Substitutions in an antibody Fv against a bacterial transposase

The target is a bacterial transposase, possibly a single domain of it: MIPVPGGVKVWLATGHTDMRKGFPGLSLMVQETLKRDPMCGHLFVFRGRGGGLIKVIWHDGQGACLFTKKLERGRFIWPSAADGTVVITPGQLGYLLEGIDWRMPQKTWRPTSVG

The starting Fv, with heavy (HC) and light (LC) chains each numbered sequentially: VH: EVQLQQSGPELVKPGASVKMSCKASGYTFTDYYMHWVKQKPGQGLEWIGYIHAGYDRIKYNEKFKGKATLTSDKSSSTAYMELSSLTSEDSAVYYCARGDTLDYWGQGTLVTVSA VL: DIVMTQSPATLSVTPGDRVSLSCRASQSINNLLHWYRQKSHESPRLLIKYATTLQSGIPSRFSGSGSGSDFTLSINSVEPEDVGVYYCQNDALGKSTFGSGTKLEIK

Modelled complex:
């Protein structure tokens, strides 16, 4: 469970990312690709080529944070936005991390692994 | 309703310092960036920096490092900017504005530096 | 540093005209571009955020387009209340940079 403060936005990179990157490499991607300040306190979410691995980076005012989750089976449901990023709510991030369709939070949906 | 109330105009001598305030109301102060913007008479807008009271994050335009100091007081929902070593080039209107996008602006604080 | 170039510097129009204001970034800023209008003796007002998204409360005659380094603010049918200076703002990398502005006047 990622602690998400109030007012925090979640920036989701819509493409695939080399998951060998740690915080420094992902921080560079935030700057170079997303054109955002990685130290701004918002969350930045990246997905690997296989779709079953994500990394989330943020700075919490005291330090750099990295969260990684790898599914045993299936893939995270991910947007295909043309702009290369999507801003989502912390609630939508919660659904995403649980494998739920985060784009439709009002529906009772039981995730089925795909992939 | 969101409001940003800035302190009144200042007439100051060269070499002095001035500290101005921006009191926020109508939203959770610690959830948003507060930006500061300079506008010389008859000229455009120049970004000074921002402060985020919730994350204790401050960023300056390089041109204003050493000139401007940004602080905030969470208990009074007030952001502050201090300008030091004033010269005639510092004569301007100074705005505070709420980020991420600058969707609400204060009324501006006029600073006049006069020999 | 990212330089924001606005053109034209001044645009004189008749009410009802369709107008387009240009803003160019010296390097790609994705969609991190916002538009403001400043009326005389007033604070700037946000019109368009993230290049294309109309701010709540702004008339639908305003629209934004572009991505990367070339951006356009369009006004389908100019009204007298639209007089003012229009600024674009780069928001990339947590460093804000404004263009020099386009002054919109009514003939």
């Amino acid at each position: 469970m990622i602690p998400v403060p109030g007012g925090v936005k979640v920036w989701l990179a819509t493409g695939h990312t080399d998951m060998r990157k740690g915080f420094p490499g992902l921080s560079l991607m935030v700057q170079e690709t997303l054109k955002r300040d990685p130290m701004c306190g918002h969350l930045f979410v990246f997905r690997g080529r296989g779709g079953g691995l994500i990394k989330v980076i943020w700075h919490d005012g005291q330090g750099a944070c990295l969260f990684t989750k790898k599914l045993e089976r299936g893939r995270f449901i991910w947007p295909s936005a043309a702009d290369g990023t999507v801003v989502i709510t912390p609630g939508q991030l919660g659904y995403l991390l649980e494998g739920i369709d985060w784009r439709m939070p009002q529906k009772t949906w039981r995730p089925t692994s795909v992939g | 309703e969101v409001q940003l109330q800035q302190s009144g105009p200042e007439l100051v001598k060269p070499g002095a310092s001035v500290k101005m305030s921006c009191k926020a109301s109508g939203y959770t102060f610690t959830d948003y960036y507060m930006h500061w913007v300079k506008q010389k008479p008859g000229q455009g807008l120049e970004w000074i920096g921002y402060i985020h009271a919730g994350y204790d994050r401050i960023k300056y335009n390089e041109k204003f490092k050493g000139k401007a100091t940004l602080t905030s007081d969470k208990s009074s929902s007030t952001a502050y900017m201090e300008l030091s070593s004033l010269t005639s080039e510092d004569s301007a209107v100074y705005y505070c504005a709420r980020g991420d996008t600058l969707d609400y602006w204060g009324q501006g604080t006029l600073v006049t530096v006069s020999a | 540093d990212i330089v924001m170039t606005q053109s034209p510097a001044t645009l004189s129009v008749t009410p009802g005209d369709r107008v387009s204001l240009s803003c160019r970034a010296s390097q790609s800023i994705n969609n991190l571009l916002h538009w403001y209008r400043q009326k005389s003796h007033e604070s700037p007002r946000l019109l368009i955020k993230y290049a294309t998204t109309l701010q709540s409360g702004i008339p639908s005659r305003f629209s934004g387009s572009g991505s990367g380094s070339d951006f356009t603010l369009s006004i389908n049918s100019v009204e007298p209340e639209d007089v003012g200076v229009y600024y674009c703002q780069n928001d990339a990398l947590g460093k804000s940079t404004f263009g020099s502005g386009t002054k919109l006047e009514i003939k």

Nothing here is measured in a lab, and every structure and outcome is a computed prediction.

1. LC Ala92 to Leu. This CDR-L3 alanine only grazes target Lys35. The substitution is predicted to make the Fv bind worse than the template, meaning the best design so far, which here is the starting Fv. The variant has no reliable pose to inspect, but leucine may reach too far for this spot beside the lysine.

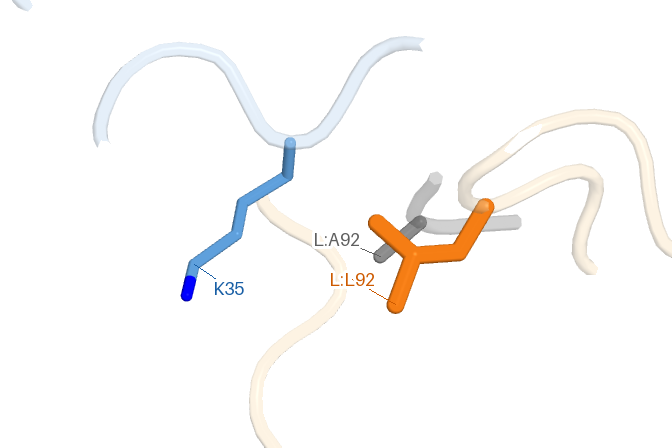
LC Ala92 to Leu near target Lys35, with the old side chain in gray, the new one in orange and target residues in blue. Only one of the repeated predictions is pictured each time, with dashes for its possible hydrogen bonds; the description keeps to bonds found in a majority of the models.

2. LC Asn30 to Tyr. In CDR-L1, the asparagine hydrogen bonds to the backbone of target Thr33 and rests against Lys35. Swapping in tyrosine is expected to leave a weaker binder. Its placement is uncertain, though a short amide suits a close approach to backbone, and a large ring probably cannot reproduce that geometry.

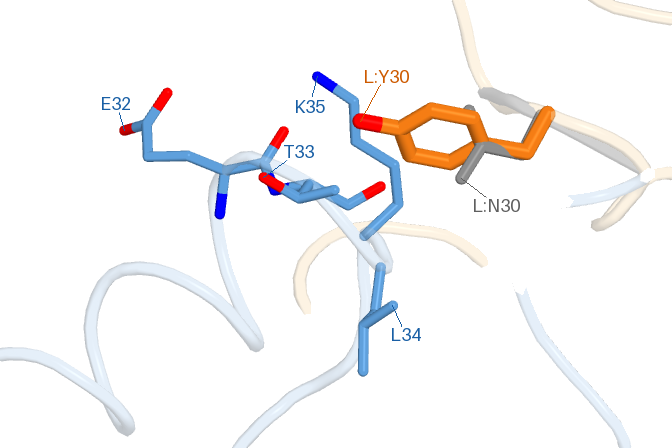
LC Asn30 to Tyr, overlaid on the template's pose, with target Glu32, Thr33, Leu34 and Lys35.

3. HC Asp31 to Gly, with LC Leu32 to Ile. The CDR-H1 aspartate lies against target Gly6 and Gly7, and the CDR-L1 leucine against Lys35 and Arg36. With both in place, the Fv underperforms the template in the prediction. No dependable pose emerges. Glycine removes a side chain and isoleucine moves a branch toward the backbone, so either could spoil the fit.

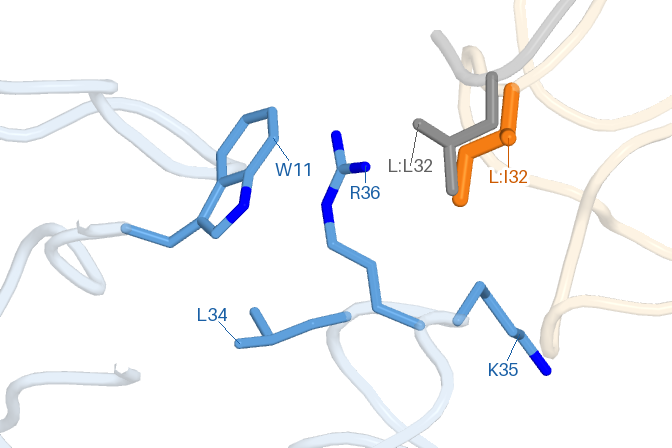
LC Leu32 to Ile, with target Trp11, Leu34, Lys35 and Arg36.

4. LC Asp91 to Tyr, with LC Leu93 to Ile. Both sit in CDR-L3. The aspartate forms a salt bridge with target Arg36, while the leucine contacts Gln31 and Lys35 and shares a backbone hydrogen bond with Lys35. This variant is modelled to engage the target less strongly than the template. It cannot be placed with confidence. Losing the charge partner of Arg36 is a plausible cause, but the isoleucine could also contribute.

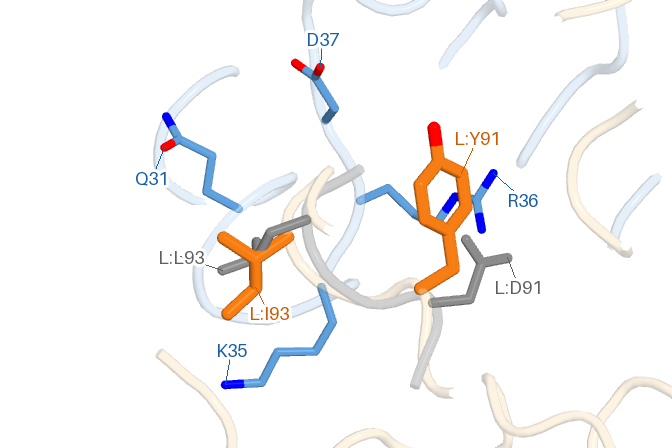
LC Asp91 to Tyr and LC Leu93 to Ile, overlaid on the template's pose, with target Gln31, Lys35, Arg36 and Asp37.

5. HC Tyr33 to Glu, with LC Ile29 to Phe. The CDR-H1 tyrosine leans on target Cys40 and hydrogen bonds to its backbone, while the CDR-L1 isoleucine just brushes Lys35. The model estimates that the pair leaves binding about unchanged, so the template stays. The glutamate hardly reaches Cys40, and the phenylalanine remains marginal at Lys35. The tyrosine's contacts may be dispensable, or the two effects may cancel.

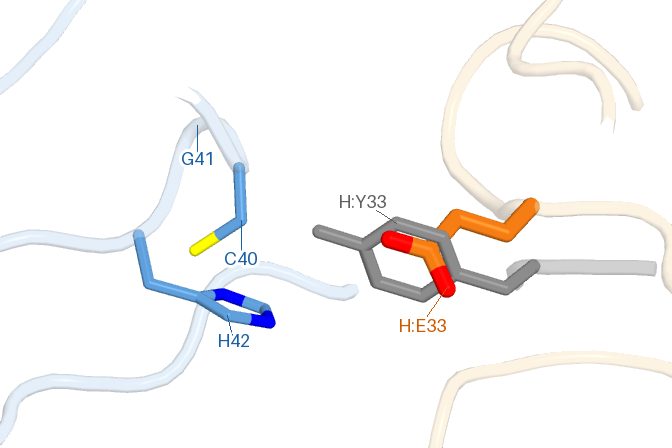
HC Tyr33 to Glu, with target Cys40, Gly41 and His42.

6. HC Arg57 to Ile. This CDR-H2 arginine makes a salt bridge with target Asp37, lies along Met39 and hydrogen bonds to its backbone. The substitution is predicted to make the Fv bind better, and it becomes the template. Isoleucine gives up those contacts and settles against target Gly61. Elsewhere, HC His52 now meets target Pro5, and HC Asp100 rests against His42. A compact hydrophobic side chain may let the heavy chain seat more closely. The salt bridge may also have been worth little, since HC Lys59 already pairs with Asp37.

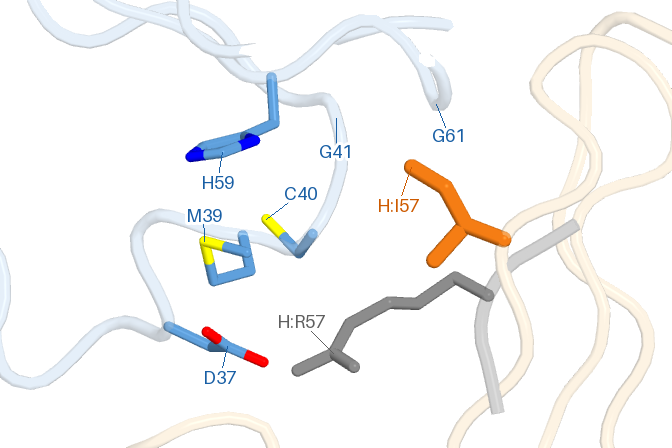
HC Arg57 to Ile, with target Asp37, Met39, Cys40 and Gly61.

7. LC Leu93 to Pro. The leucine still contacts target Gln31 and Lys35, with its backbone bonded to that of Lys35. Swapping in proline is expected to leave a far weaker binder. There is no trustworthy pose. Proline lacks a backbone NH and restricts the loop's shape, and either feature could break the pairing with Lys35.

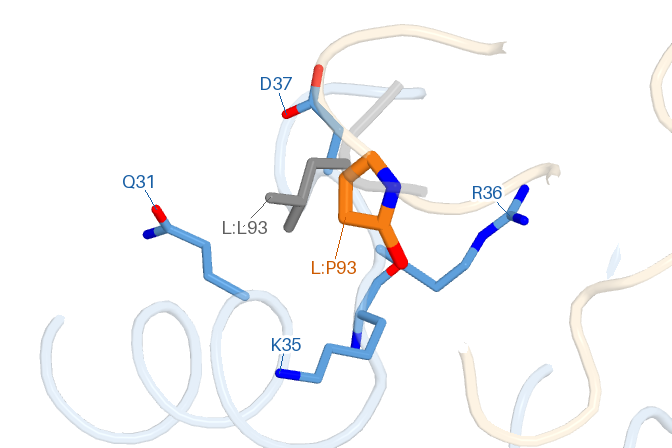
LC Leu93 to Pro, with target Gln31, Lys35, Arg36 and Asp37.

8. HC Tyr55 to Lys. In the template, this CDR-H2 ring nestles among target Pro5, Val8, Gly41 and Asp60, and the residue hydrogen bonds to the Gly41 backbone. With lysine in place, the Fv is predicted to underperform the template. Lysine keeps only a contact with Gly41. HC His52 also loses Pro5, HC Ile57 loses Gly61, and HC Asp31 loses a hydrogen bond to the backbone of target Gly6. The broad ring seems to brace this whole region in a way a thin, charged chain cannot.

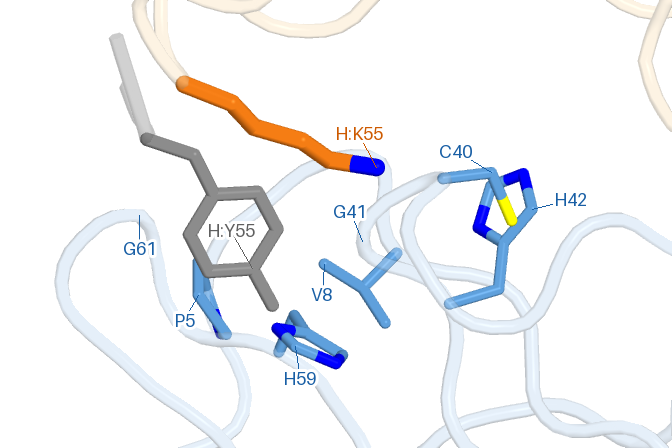
HC Tyr55 to Lys, with target Pro5, Val8, Gly41 and Gly61.

9. HC Asp100 to Tyr. This CDR-H3 aspartate sits against target Lys9 and His42, hydrogen bonds to His42 and forms a salt bridge with Arg36. The variant is modelled to engage the target far less strongly than the template. No credible pose is found. A small acid suits this basic cluster, and tyrosine probably both crowds it and leaves its charge unbalanced.

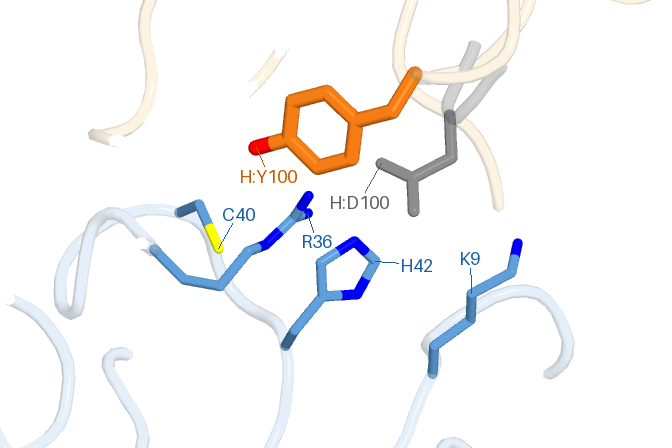
HC Asp100 to Tyr, overlaid on the template's pose, with target Lys9, Arg36, Cys40 and His42.

10. HC Ile57 to Tyr. The isoleucine from step 6 rests against target Gly61. The model estimates that tyrosine greatly diminishes binding. The complex is too uncertain to read contacts from. Length alone is an unlikely explanation, since arginine was accommodated, but a wide, rigid ring may be unable to fit or bend away.

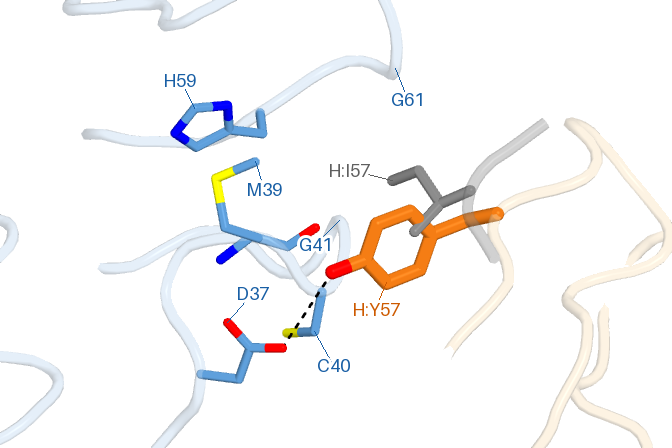
HC Ile57 to Tyr, with target Asp37, Met39, Cys40 and Gly61.

11. HC Tyr33 to Leu. In this template, the tyrosine hydrogen bonds to the backbone of target Cys40 and lies against His42. The substitution is predicted to make the Fv bind worse. Leucine only skims Cys40. HC Tyr55 also loses its Val8 contact and its hydrogen bond to Gly41, and HC Asp100 no longer leans on Lys9. A purely nonpolar side chain may suit this polar spot poorly and unsettle its neighbours.

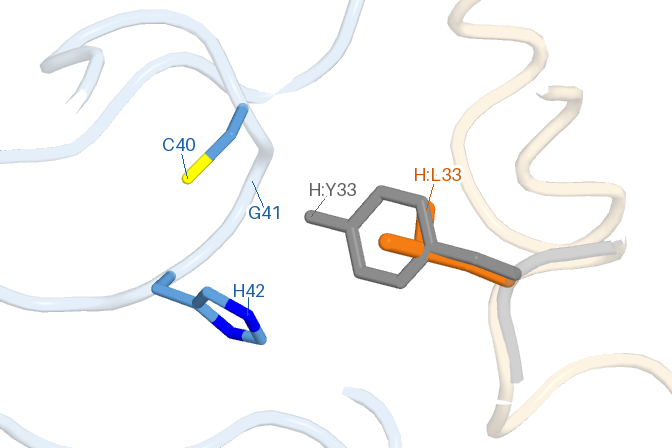
HC Tyr33 to Leu, with target Cys40, Gly41 and His42.

12. LC Leu93 to Arg. Here again is the leucine that touches target Gln31 and Lys35 and pairs with the Lys35 backbone. Swapping in arginine is expected to leave a weaker binder. Arginine keeps both interactions with Lys35, and adds a salt bridge to Glu32 and a hydrogen bond to the Gln31 backbone. LC Asn30 gains a bond to the backbone of target Leu34 too. However, the new positive charge sits close to Lys35, and that repulsion may outweigh the additions.

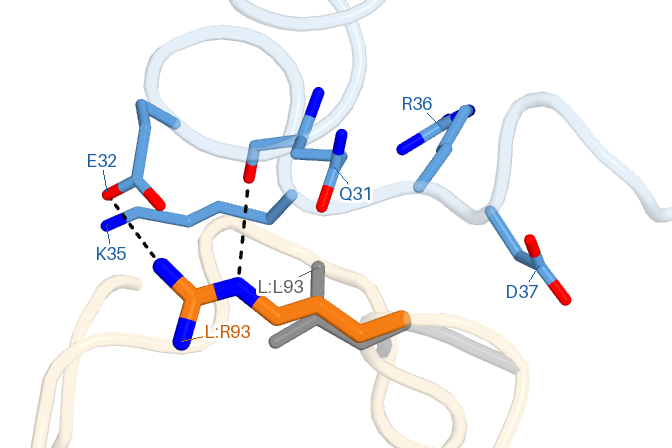
LC Leu93 to Arg, with target Gln31, Glu32, Lys35 and Arg36.

13. HC Tyr33 to Asn, with LC Leu93 to Gln. The tyrosine contacts target Cys40 and His42, and the leucine Gln31 and Lys35. With both in place, the Fv roughly matches the template in the prediction and is not carried forward. Asparagine makes no lasting contact. Glutamine keeps both Lys35 interactions and, like arginine, bonds to the Gln31 backbone, but brings no charge. LC Tyr50 picks up a contact with target Lys9 as HC Asp100 loses one. Neutral polar residues appear tolerable at both sites, though one substitution could be masking the other.

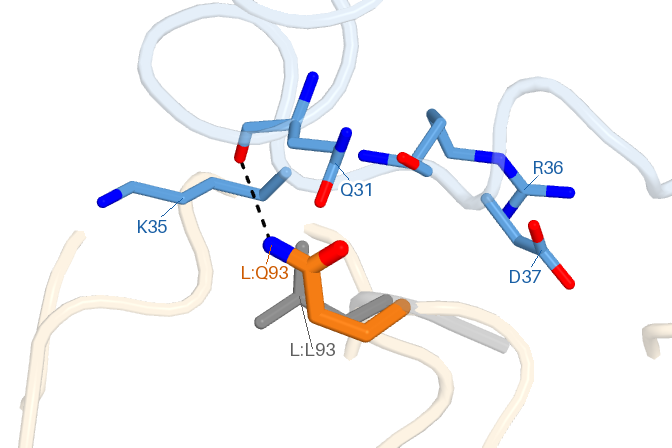
LC Leu93 to Gln, with target Gln31, Lys35, Arg36 and Asp37.

14. HC Tyr33 to Glu, on its own. The tyrosine still bonds to the backbone of target Cys40 and leans on His42. This variant is modelled to engage the target more strongly than the template, and replaces it. Glutamate hydrogen bonds to His42, while HC Asp100 lets go of that histidine. HC Tyr32 gains a contact with target Gly7, LC Tyr50 with Lys9, and LC Leu93 with Arg36. Glutamate probably offers the reach that asparagine lacks and the hydrogen bond acceptor that leucine lacks. The contrast with step 5 could reflect the absence of LC Phe29, the presence of HC Ile57, or both.

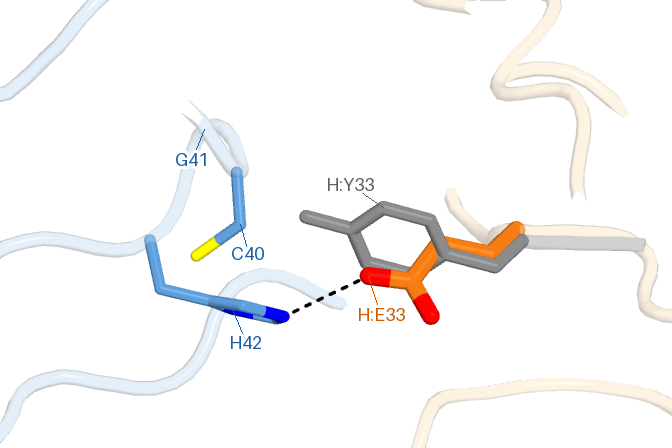
HC Tyr33 to Glu, with target Cys40, Gly41 and His42.

15. LC Ala92 to Val, with LC Ser96 to Phe. In CDR-L3, the alanine grazes target Lys35 and the serine has no consistent contact with the target. The model estimates that the pair boosts binding, so it becomes the template. Valine still only grazes Lys35 and phenylalanine stays clear of the target, so the contacts do not explain the gain. The pair might steady the loop, with valine fitting where the longer leucine did not, but neither can be credited alone.

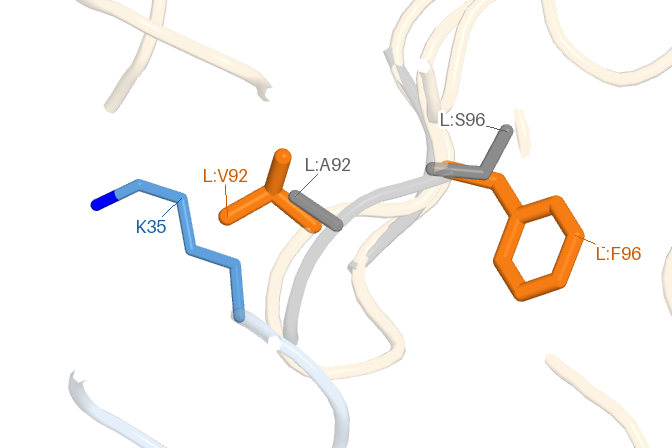
LC Ala92 to Val and LC Ser96 to Phe, with target Lys35.

16. HC Thr101 to Val. This CDR-H3 threonine makes only glancing contact with target Lys9. The substitution is predicted to make the Fv bind about the same, and the template stays. Valine has no regular contact with the target, while HC Asp100 regains its touch on His42. The two side chains are similar in shape, and the hydroxyl seems to matter little.

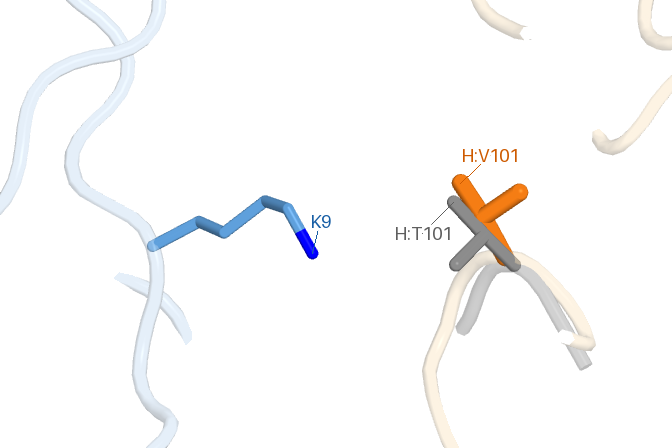
HC Thr101 to Val, with target Lys9.

The best design is the template from step 15, carrying HC Tyr33 to Glu, HC Arg57 to Ile, LC Ala92 to Val and LC Ser96 to Phe. Its interface is confidently modelled, and it is predicted to bind far better than the starting Fv: VH: EVQLQQSGPELVKPGASVKMSCKASGYTFTDYEMHWVKQKPGQGLEWIGYIHAGYDIIKYNEKFKGKATLTSDKSSSTAYMELSSLTSEDSAVYYCARGDTLDYWGQGTLVTVSA VL: DIVMTQSPATLSVTPGDRVSLSCRASQSINNLLHWYRQKSHESPRLLIKYATTLQSGIPSRFSGSGSGSDFTLSINSVEPEDVGVYYCQNDVLGKFTFGSGTKLEIK

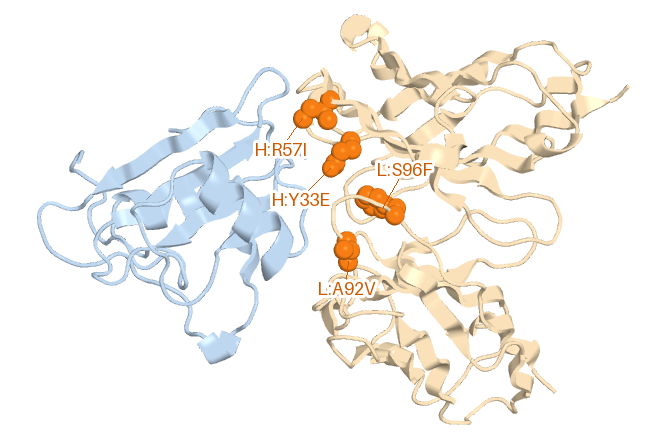
The whole final complex, with the target in pale blue, the Fv in pale orange and side chains that differ from the start as orange spheres.

For this target, the predictions favor acids facing its basic and histidine side chains: HC Asp100 between Lys9 and Arg36, LC Asp91 at Arg36, and HC Glu33 at His42. HC Lys59 supplies the opposite charge for target Asp37. They also favor an aromatic ring at HC 55, against target Pro5, Val8 and Gly41, and a compact hydrophobic residue at HC 57, against Gly61. HC Asp31 and HC Tyr32 cover the target's Gly6 and Gly7 loop.

Around target Lys35, the predictions favor a short amide at LC 30 and an uncharged residue at LC 93 that preserves the backbone pairing, with LC Leu32 and LC Tyr50 covering target Trp11. LC Val92 and LC Phe96 are favored as a pair. The substitutions to avoid are tyrosine at HC 57, HC 100 or LC 30, lysine at HC 55, leucine at HC 33 or LC 92, and proline or arginine at LC 93.